# Side-chain replacements in a minibinder against SPCG_0205

The target was the UPF0297 protein SPCG_0205 from Streptococcus pneumoniae.

Target sequence: MGFTEETVRFKLDDSNKKEISETLTDVYASLNDKGYNPINQIVGYVLSGDPAYVPRYNNARNQIRKYERDEIVEELVRYYLKGQGVDL

Starting binder sequence: DNASNVSPAELERFTEELERMGENVMRALLAGNRRRFLRYLRNLIAFIQDNREAMQEFYRSEKARHGHPIEYDAEDFVDDLLDMLERALALVEQ

All structures and binding effects described here were computed, not measured.

## Trial 1: E23->N/N33->R

In the binder's first helix, E23 hydrogen-bonded to target N37 and rested against I39, while binder loop residue N33 grazed target Y80. The predicted effect was slightly negative, so the starting design remained the baseline.

N23 hydrogen-bonded to target N40 instead, and R33 stayed peripheral. The shorter asparagine no longer covered target I39, which may have accounted for the small cost.

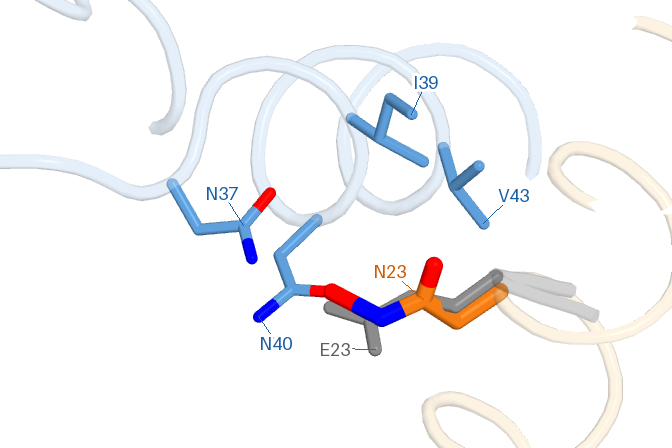
Binder E23->N beside target N37, I39, N40 and V43, with the old side chain gray, the new one orange and target residues blue. Each close-up shows one of several predicted models, with close polar atoms joined by dashes; only those that persist from model to model count as bonds in the text.

## Trial 2: N33->M/H66->E

Binder N33 only brushed target Y80, whereas H66, in helix 3, hydrogen-bonded to target D50 and lay against D50 and A52. The pair was predicted to be very harmful and was dropped.

No reliable bound arrangement emerged. A glutamate beside target D50 would bring negative charges together, making repulsion a plausible cause, although the methionine could also have contributed.

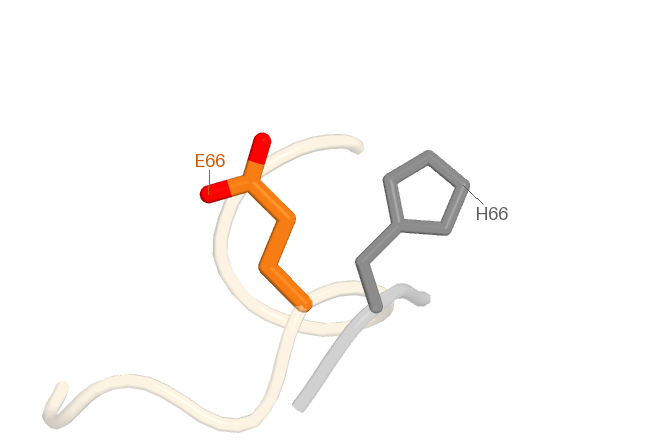
Binder H66->E, with the old binder overlaid on the new pose.

## Trial 3: R34->F/A88->V

Binder R34, in helix 2, lightly touched target Y80, and A88, in helix 4, just reached target V73 and V77. These replacements were predicted to diminish binding sharply, and neither was kept.

The binder could not be placed with confidence. Valine may have been too bulky for the alanine's space, or exchanging a charged residue for an aromatic one may have unsettled helix 2.

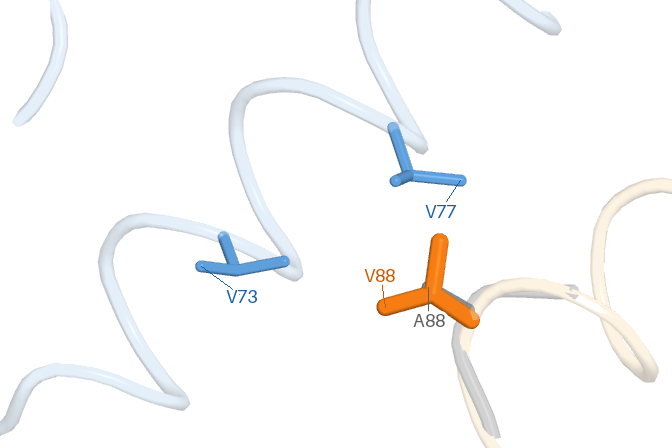
Binder A88->V with target V73 and V77.

## Trial 4: M26->L/D80->E

From helix 1, binder M26 pressed against the target's hydrophobic I39, V43 and L76. Binder D80, in helix 4, had no lasting target contact. The pair was predicted to be harmless but offered no gain, so the baseline stood.

L26 still met target I39 and V43 and exchanged L76 for I42. This patch appeared to accept either of these similarly sized nonpolar side chains.

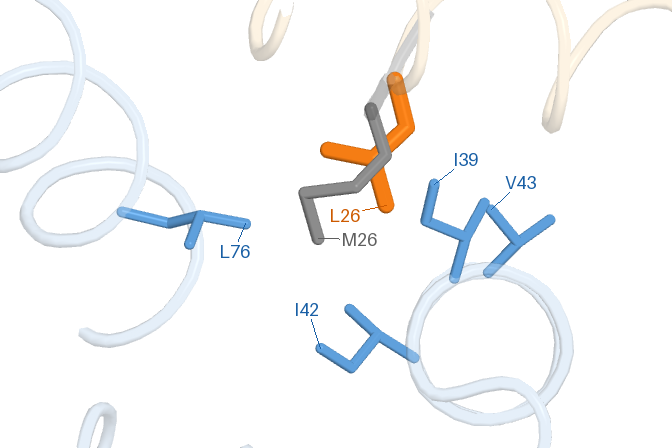
Binder M26->L among target I39, I42, V43 and L76.

## Trial 5: R34->W/E62->Y

Binder R34 skimmed target Y80. In helix 3, binder E62 leaned on target Y53 and hydrogen-bonded to it, but also sat near the like charge of target D50. The predicted effect was strongly negative, and the pair was discarded.

There was no dependable pose to inspect. Any relief of charge repulsion was apparently outweighed, perhaps by disruption of the bond to target Y53 or by the bulk of either new ring.

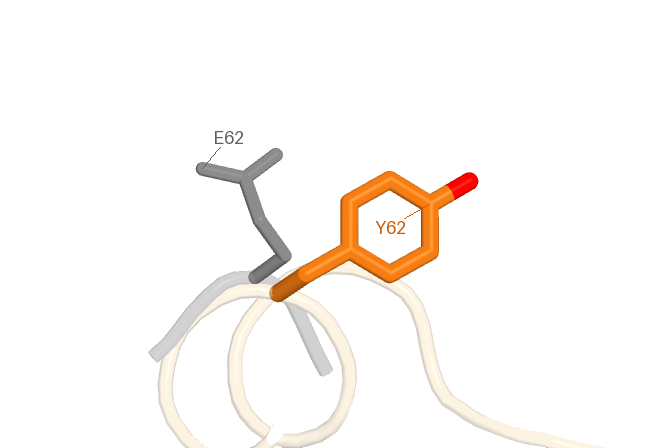
Binder E62->Y, with the old binder superimposed on the new pose.

## Trial 6: H66->K/F77->H

Binder H66 contacted target D50 and A52, while F77, in helix 4, lay against target S48 and R69. The combination was predicted to be harmful and was set aside.

K66 formed a salt bridge with target D50 but lost A52, and H77 only grazed target R69. The new charge pair may not have compensated for looser packing at both positions.

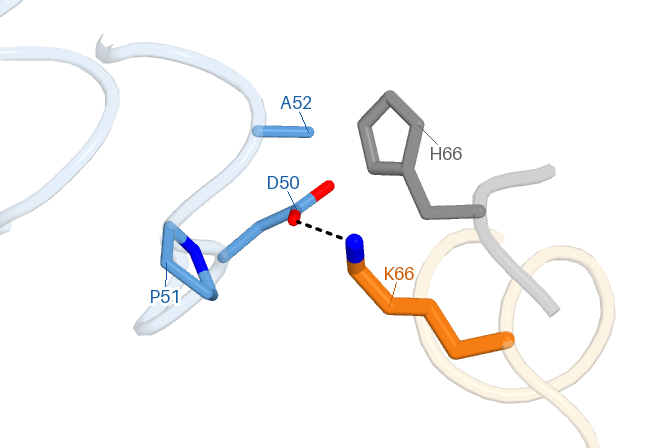
Binder H66->K near target D50, P51 and A52.

## Trial 7: R34->V/A88->F

Both binder residues made only glancing contacts, R34 with target Y80 and A88 with target V73 and V77. Replacing them was predicted to diminish binding greatly, leaving the baseline unchanged.

The binding geometry became uncertain. As in trial 3, position 88 grew while position 34 lost its arginine, so crowding at 88 was plausible but could not be separated from the other change.

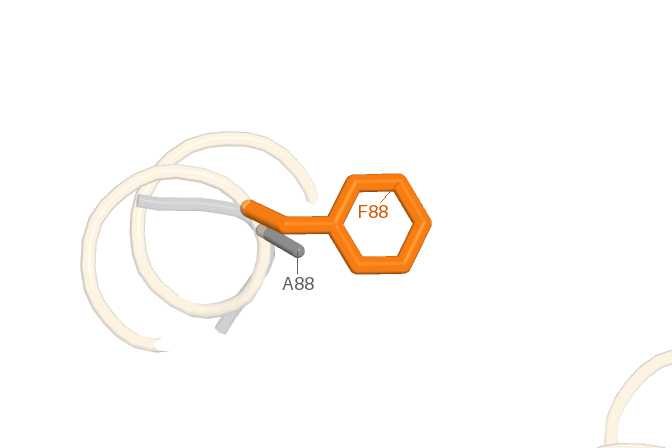
Binder A88->F, with the old binder aligned to the new pose.

## Trial 8: G32->H/A88->N

Binder loop residue G32 brushed target Y80 and Q84, and A88 sat just within reach of target V73 and V77. The predicted effect was severely negative, and both replacements were rejected.

Again, no trustworthy pose was found. Valine, phenylalanine and asparagine differ in chemistry but are all larger than alanine, suggesting a size limit at binder position 88. Losing glycine's backbone flexibility could also have strained the loop.

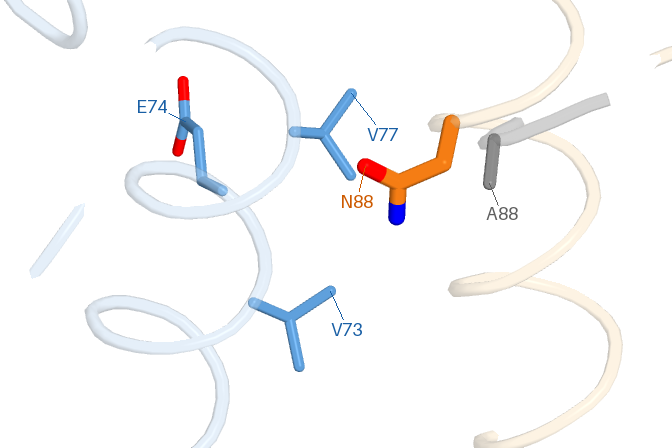
Binder A88->N beside target V73, E74 and V77.

## Trial 9: M26->L/F58->W

Binder M26 covered target I39, V43 and L76, and F58, in helix 3, rested on target S48. This pair was predicted to boost binding and became the baseline.

L26 settled against target I39, I42 and V43, while W58 kept target S48 and also reached L47. Since the leucine had appeared in the neutral trial 4, the broader tryptophan ring was the likelier source of the gain, although it was never tested alone.

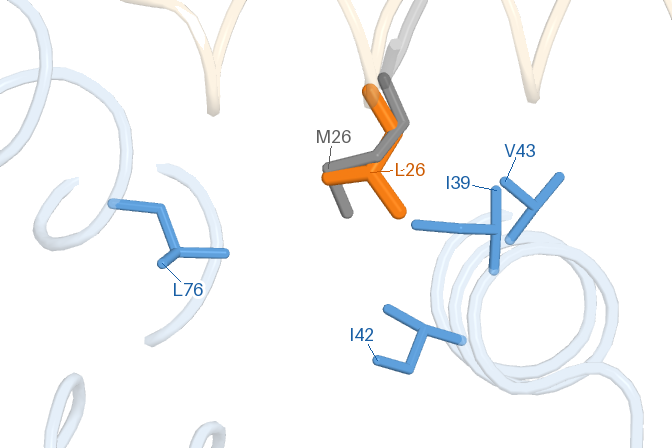
Binder M26->L with target I39, I42, V43 and L76.

## Trial 10: K63->N/Q94->Y

In the new baseline, K63 in binder helix 3 formed a salt bridge with target D50. The binder's terminal Q94 made no consistent contact. The replacements were predicted to be harmful and were not retained.

N63 scarcely reached target D50, and Y94 found no steady partner. Binder H68 also lost its hydrogen bond to that aspartate, so weaker polar contact around it was a reasonable explanation.

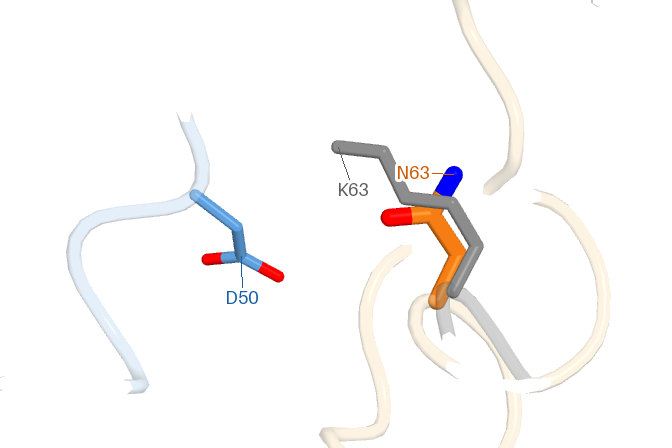
Binder K63->N next to target D50.

## Trial 11: E19->M/L91->M

Binder E19, in helix 1, made marginal contact with target N40, while L91, in helix 4, lay against target V77, R78 and L88. The predicted effect was slightly positive, and both methionines entered the baseline.

M19 packed against target N40 and V43, and M91 against target E74 and V77. Turning an underused charge into nonpolar contact at position 19 may have helped, though the repacking at 91 could have mattered too.

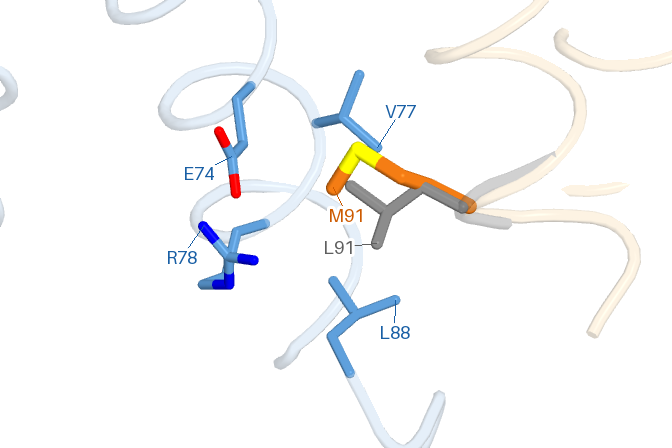
Binder L91->M among target E74, V77, R78 and L88.

## Trial 12: K63->Y/R87->F

By now binder K63 only grazed target D50, while R87, in helix 4, formed a salt bridge with target D70. The predicted effect was neutral, and the baseline was kept.

Y63 hydrogen-bonded to the target backbone at S48 and G49 and rested on S48 and D50. F87 gave up the salt bridge and leaned on target E74. The gains and losses may have roughly cancelled.

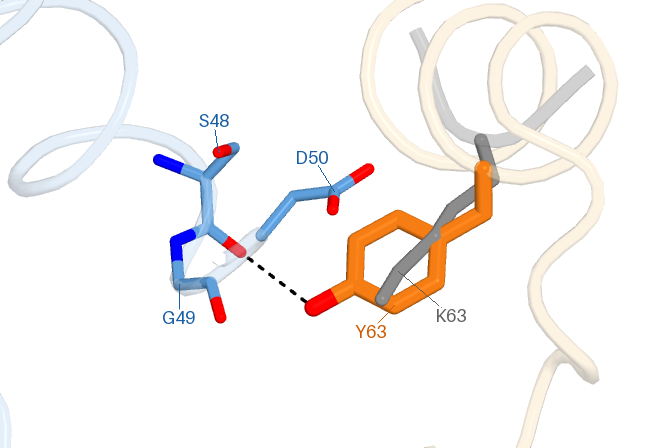
Binder K63->Y alongside target S48, G49 and D50.

## Trial 13: E23->I/R35->E

Binder E23 now lay across target I39, N40 and V43, with a hydrogen bond to N40. Binder R35, in helix 2, had no regular target partner. The pair was predicted to be slightly helpful and was carried forward.

I23 covered the same residues without the hydrogen bond, and E35 remained unengaged. A nonpolar side chain probably suited target I39 and V43 better, consistent with the asparagine result in trial 1, but an effect of the charge reversal at 35 could not be excluded.

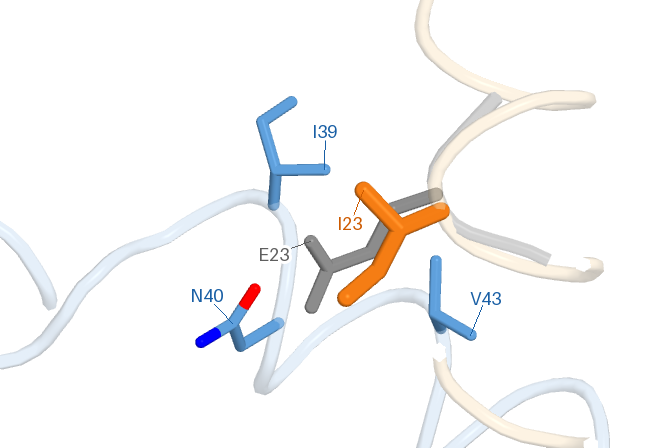
Binder E23->I with target I39, N40 and V43.

## Trial 14: L29->S/H66->K

In helix 1, binder L29 nestled against target L76 and Y80. Binder H66 hydrogen-bonded to target D50 and contacted A52 and Y53 as well. The replacements were predicted to be highly harmful and were dropped.

The binder's position could no longer be established. H66->K had been part of a milder loss in trial 6, hinting that the small, polar serine removed an important hydrophobic anchor. However, both the baseline and the accompanying replacement differed between those trials.

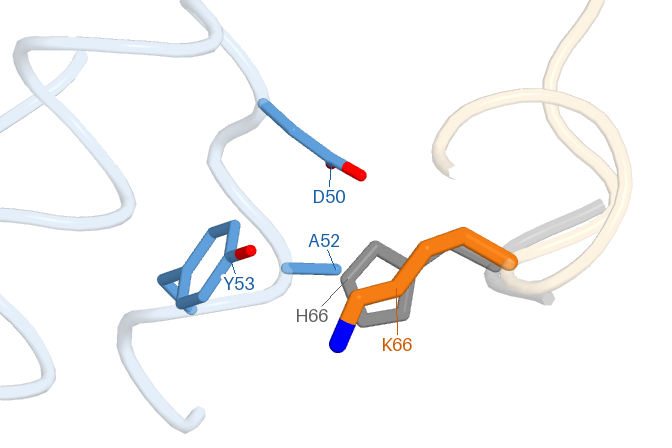
Binder H66->K beside target D50, A52 and Y53.

## Trial 15: L30->Y/F77->H

Binder L30, in helix 1, lightly touched target I39, and binder F77 sat against target S48. This combination was predicted to diminish binding, so the baseline held.

Y30 merely skimmed target Y80, while H77 kept target S48 and hydrogen-bonded to the backbone of L47. The cost may have arisen elsewhere: binder R65 and H68 lost hydrogen bonds to target Y53 and D50, respectively, and binder E62 came close to the negatively charged D50.

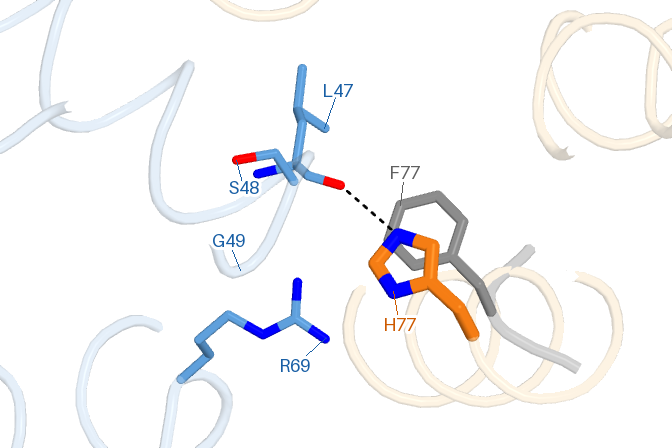
Binder F77->H near target L47, S48, G49 and R69.

## Trial 16: Q49->E/F77->E

Binder Q49, in helix 2, had no persistent target contact, and F77 rested on target S48. The two glutamates were predicted to be harmless, but brought no advantage and were not adopted.

E77 formed a salt bridge with target R69, so an aromatic ring seemed dispensable there. Binder R65 and H68 lost the same hydrogen bonds as in trial 15. Either new contacts compensated here, or those losses did not explain the earlier result.

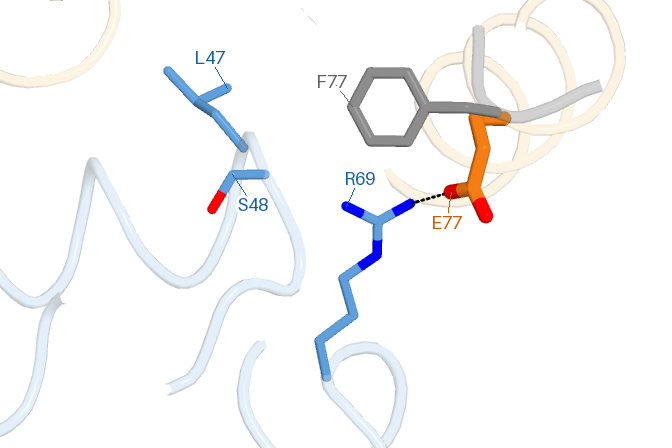
Binder F77->E with target L47, S48 and R69.

## Trial 17: M19->I/E62->F

Binder M19 lay over target V43 and G44, and binder E62 hydrogen-bonded to target Y53. The predicted effect was strongly negative, and neither replacement was kept.

I19 contacted target G44 and Y53, while F62 lay against target D50 and P51 without the hydrogen bond. Binder W58 also lost target L47. Together with trial 5, this suggested that a large ring at 62 disturbed the surrounding fit, though the branched isoleucine may have shared the blame.

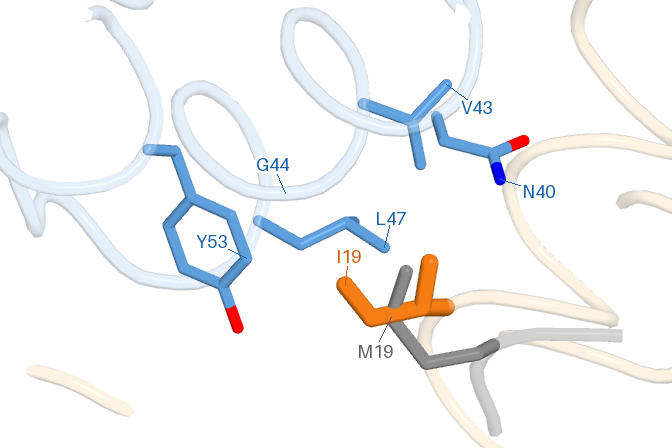
Binder M19->I among target N40, V43, G44, L47 and Y53.

## The final design and what the predictions favored

The best design came from trial 13 and carried E19->M/E23->I/M26->L/R35->E/F58->W/L91->M. Together, these replacements were predicted to boost binding greatly over the start, and the interface was modelled with confidence.

Final binder sequence: DNASNVSPAELERFTEELMRMGINVLRALLAGNRERFLRYLRNLIAFIQDNREAMQEWYRSEKARHGHPIEYDAEDFVDDLLDMLERALAMVEQ

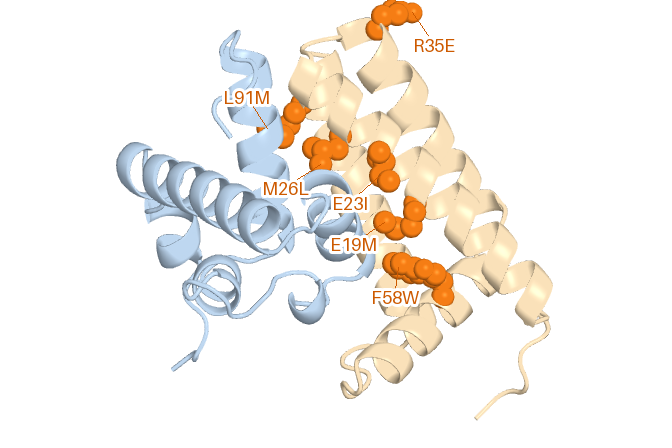
The whole final complex, with the target pale blue, the binder pale orange and side chains that differ from the start as orange spheres.

Because replacements came in pairs, preferences at single positions remained inferences. The predictions favored a nonpolar face on binder helix 1, with M19, I23 and L26 around target I39, I42 and V43, and L29 against target L76 and Y80. They also favored a broad aromatic at binder position 58, which joined L18 and L81 around target L47. On helix 4, binder M84, M91 and V92 extended the hydrophobic contact to target V73, V77 and Y80.

Around target D50 and Y53, the favored design kept hydrogen-bonding side chains at binder E62, R65, H66 and H68. Binder R87 paired with target D70 and E74, although phenylalanine there was tolerated alongside Y63. Binder position 77 accepted phenylalanine or glutamate, whereas both trials with histidine fared worse.

The predictions argued against enlarging binder A88, making R34 hydrophobic, placing an aromatic ring at 62, exchanging H66 for glutamate or lysine, and shrinking L29 to serine. Overall, they favored fuller coverage of the target's hydrophobic helical surface while preserving the polar contacts beside it.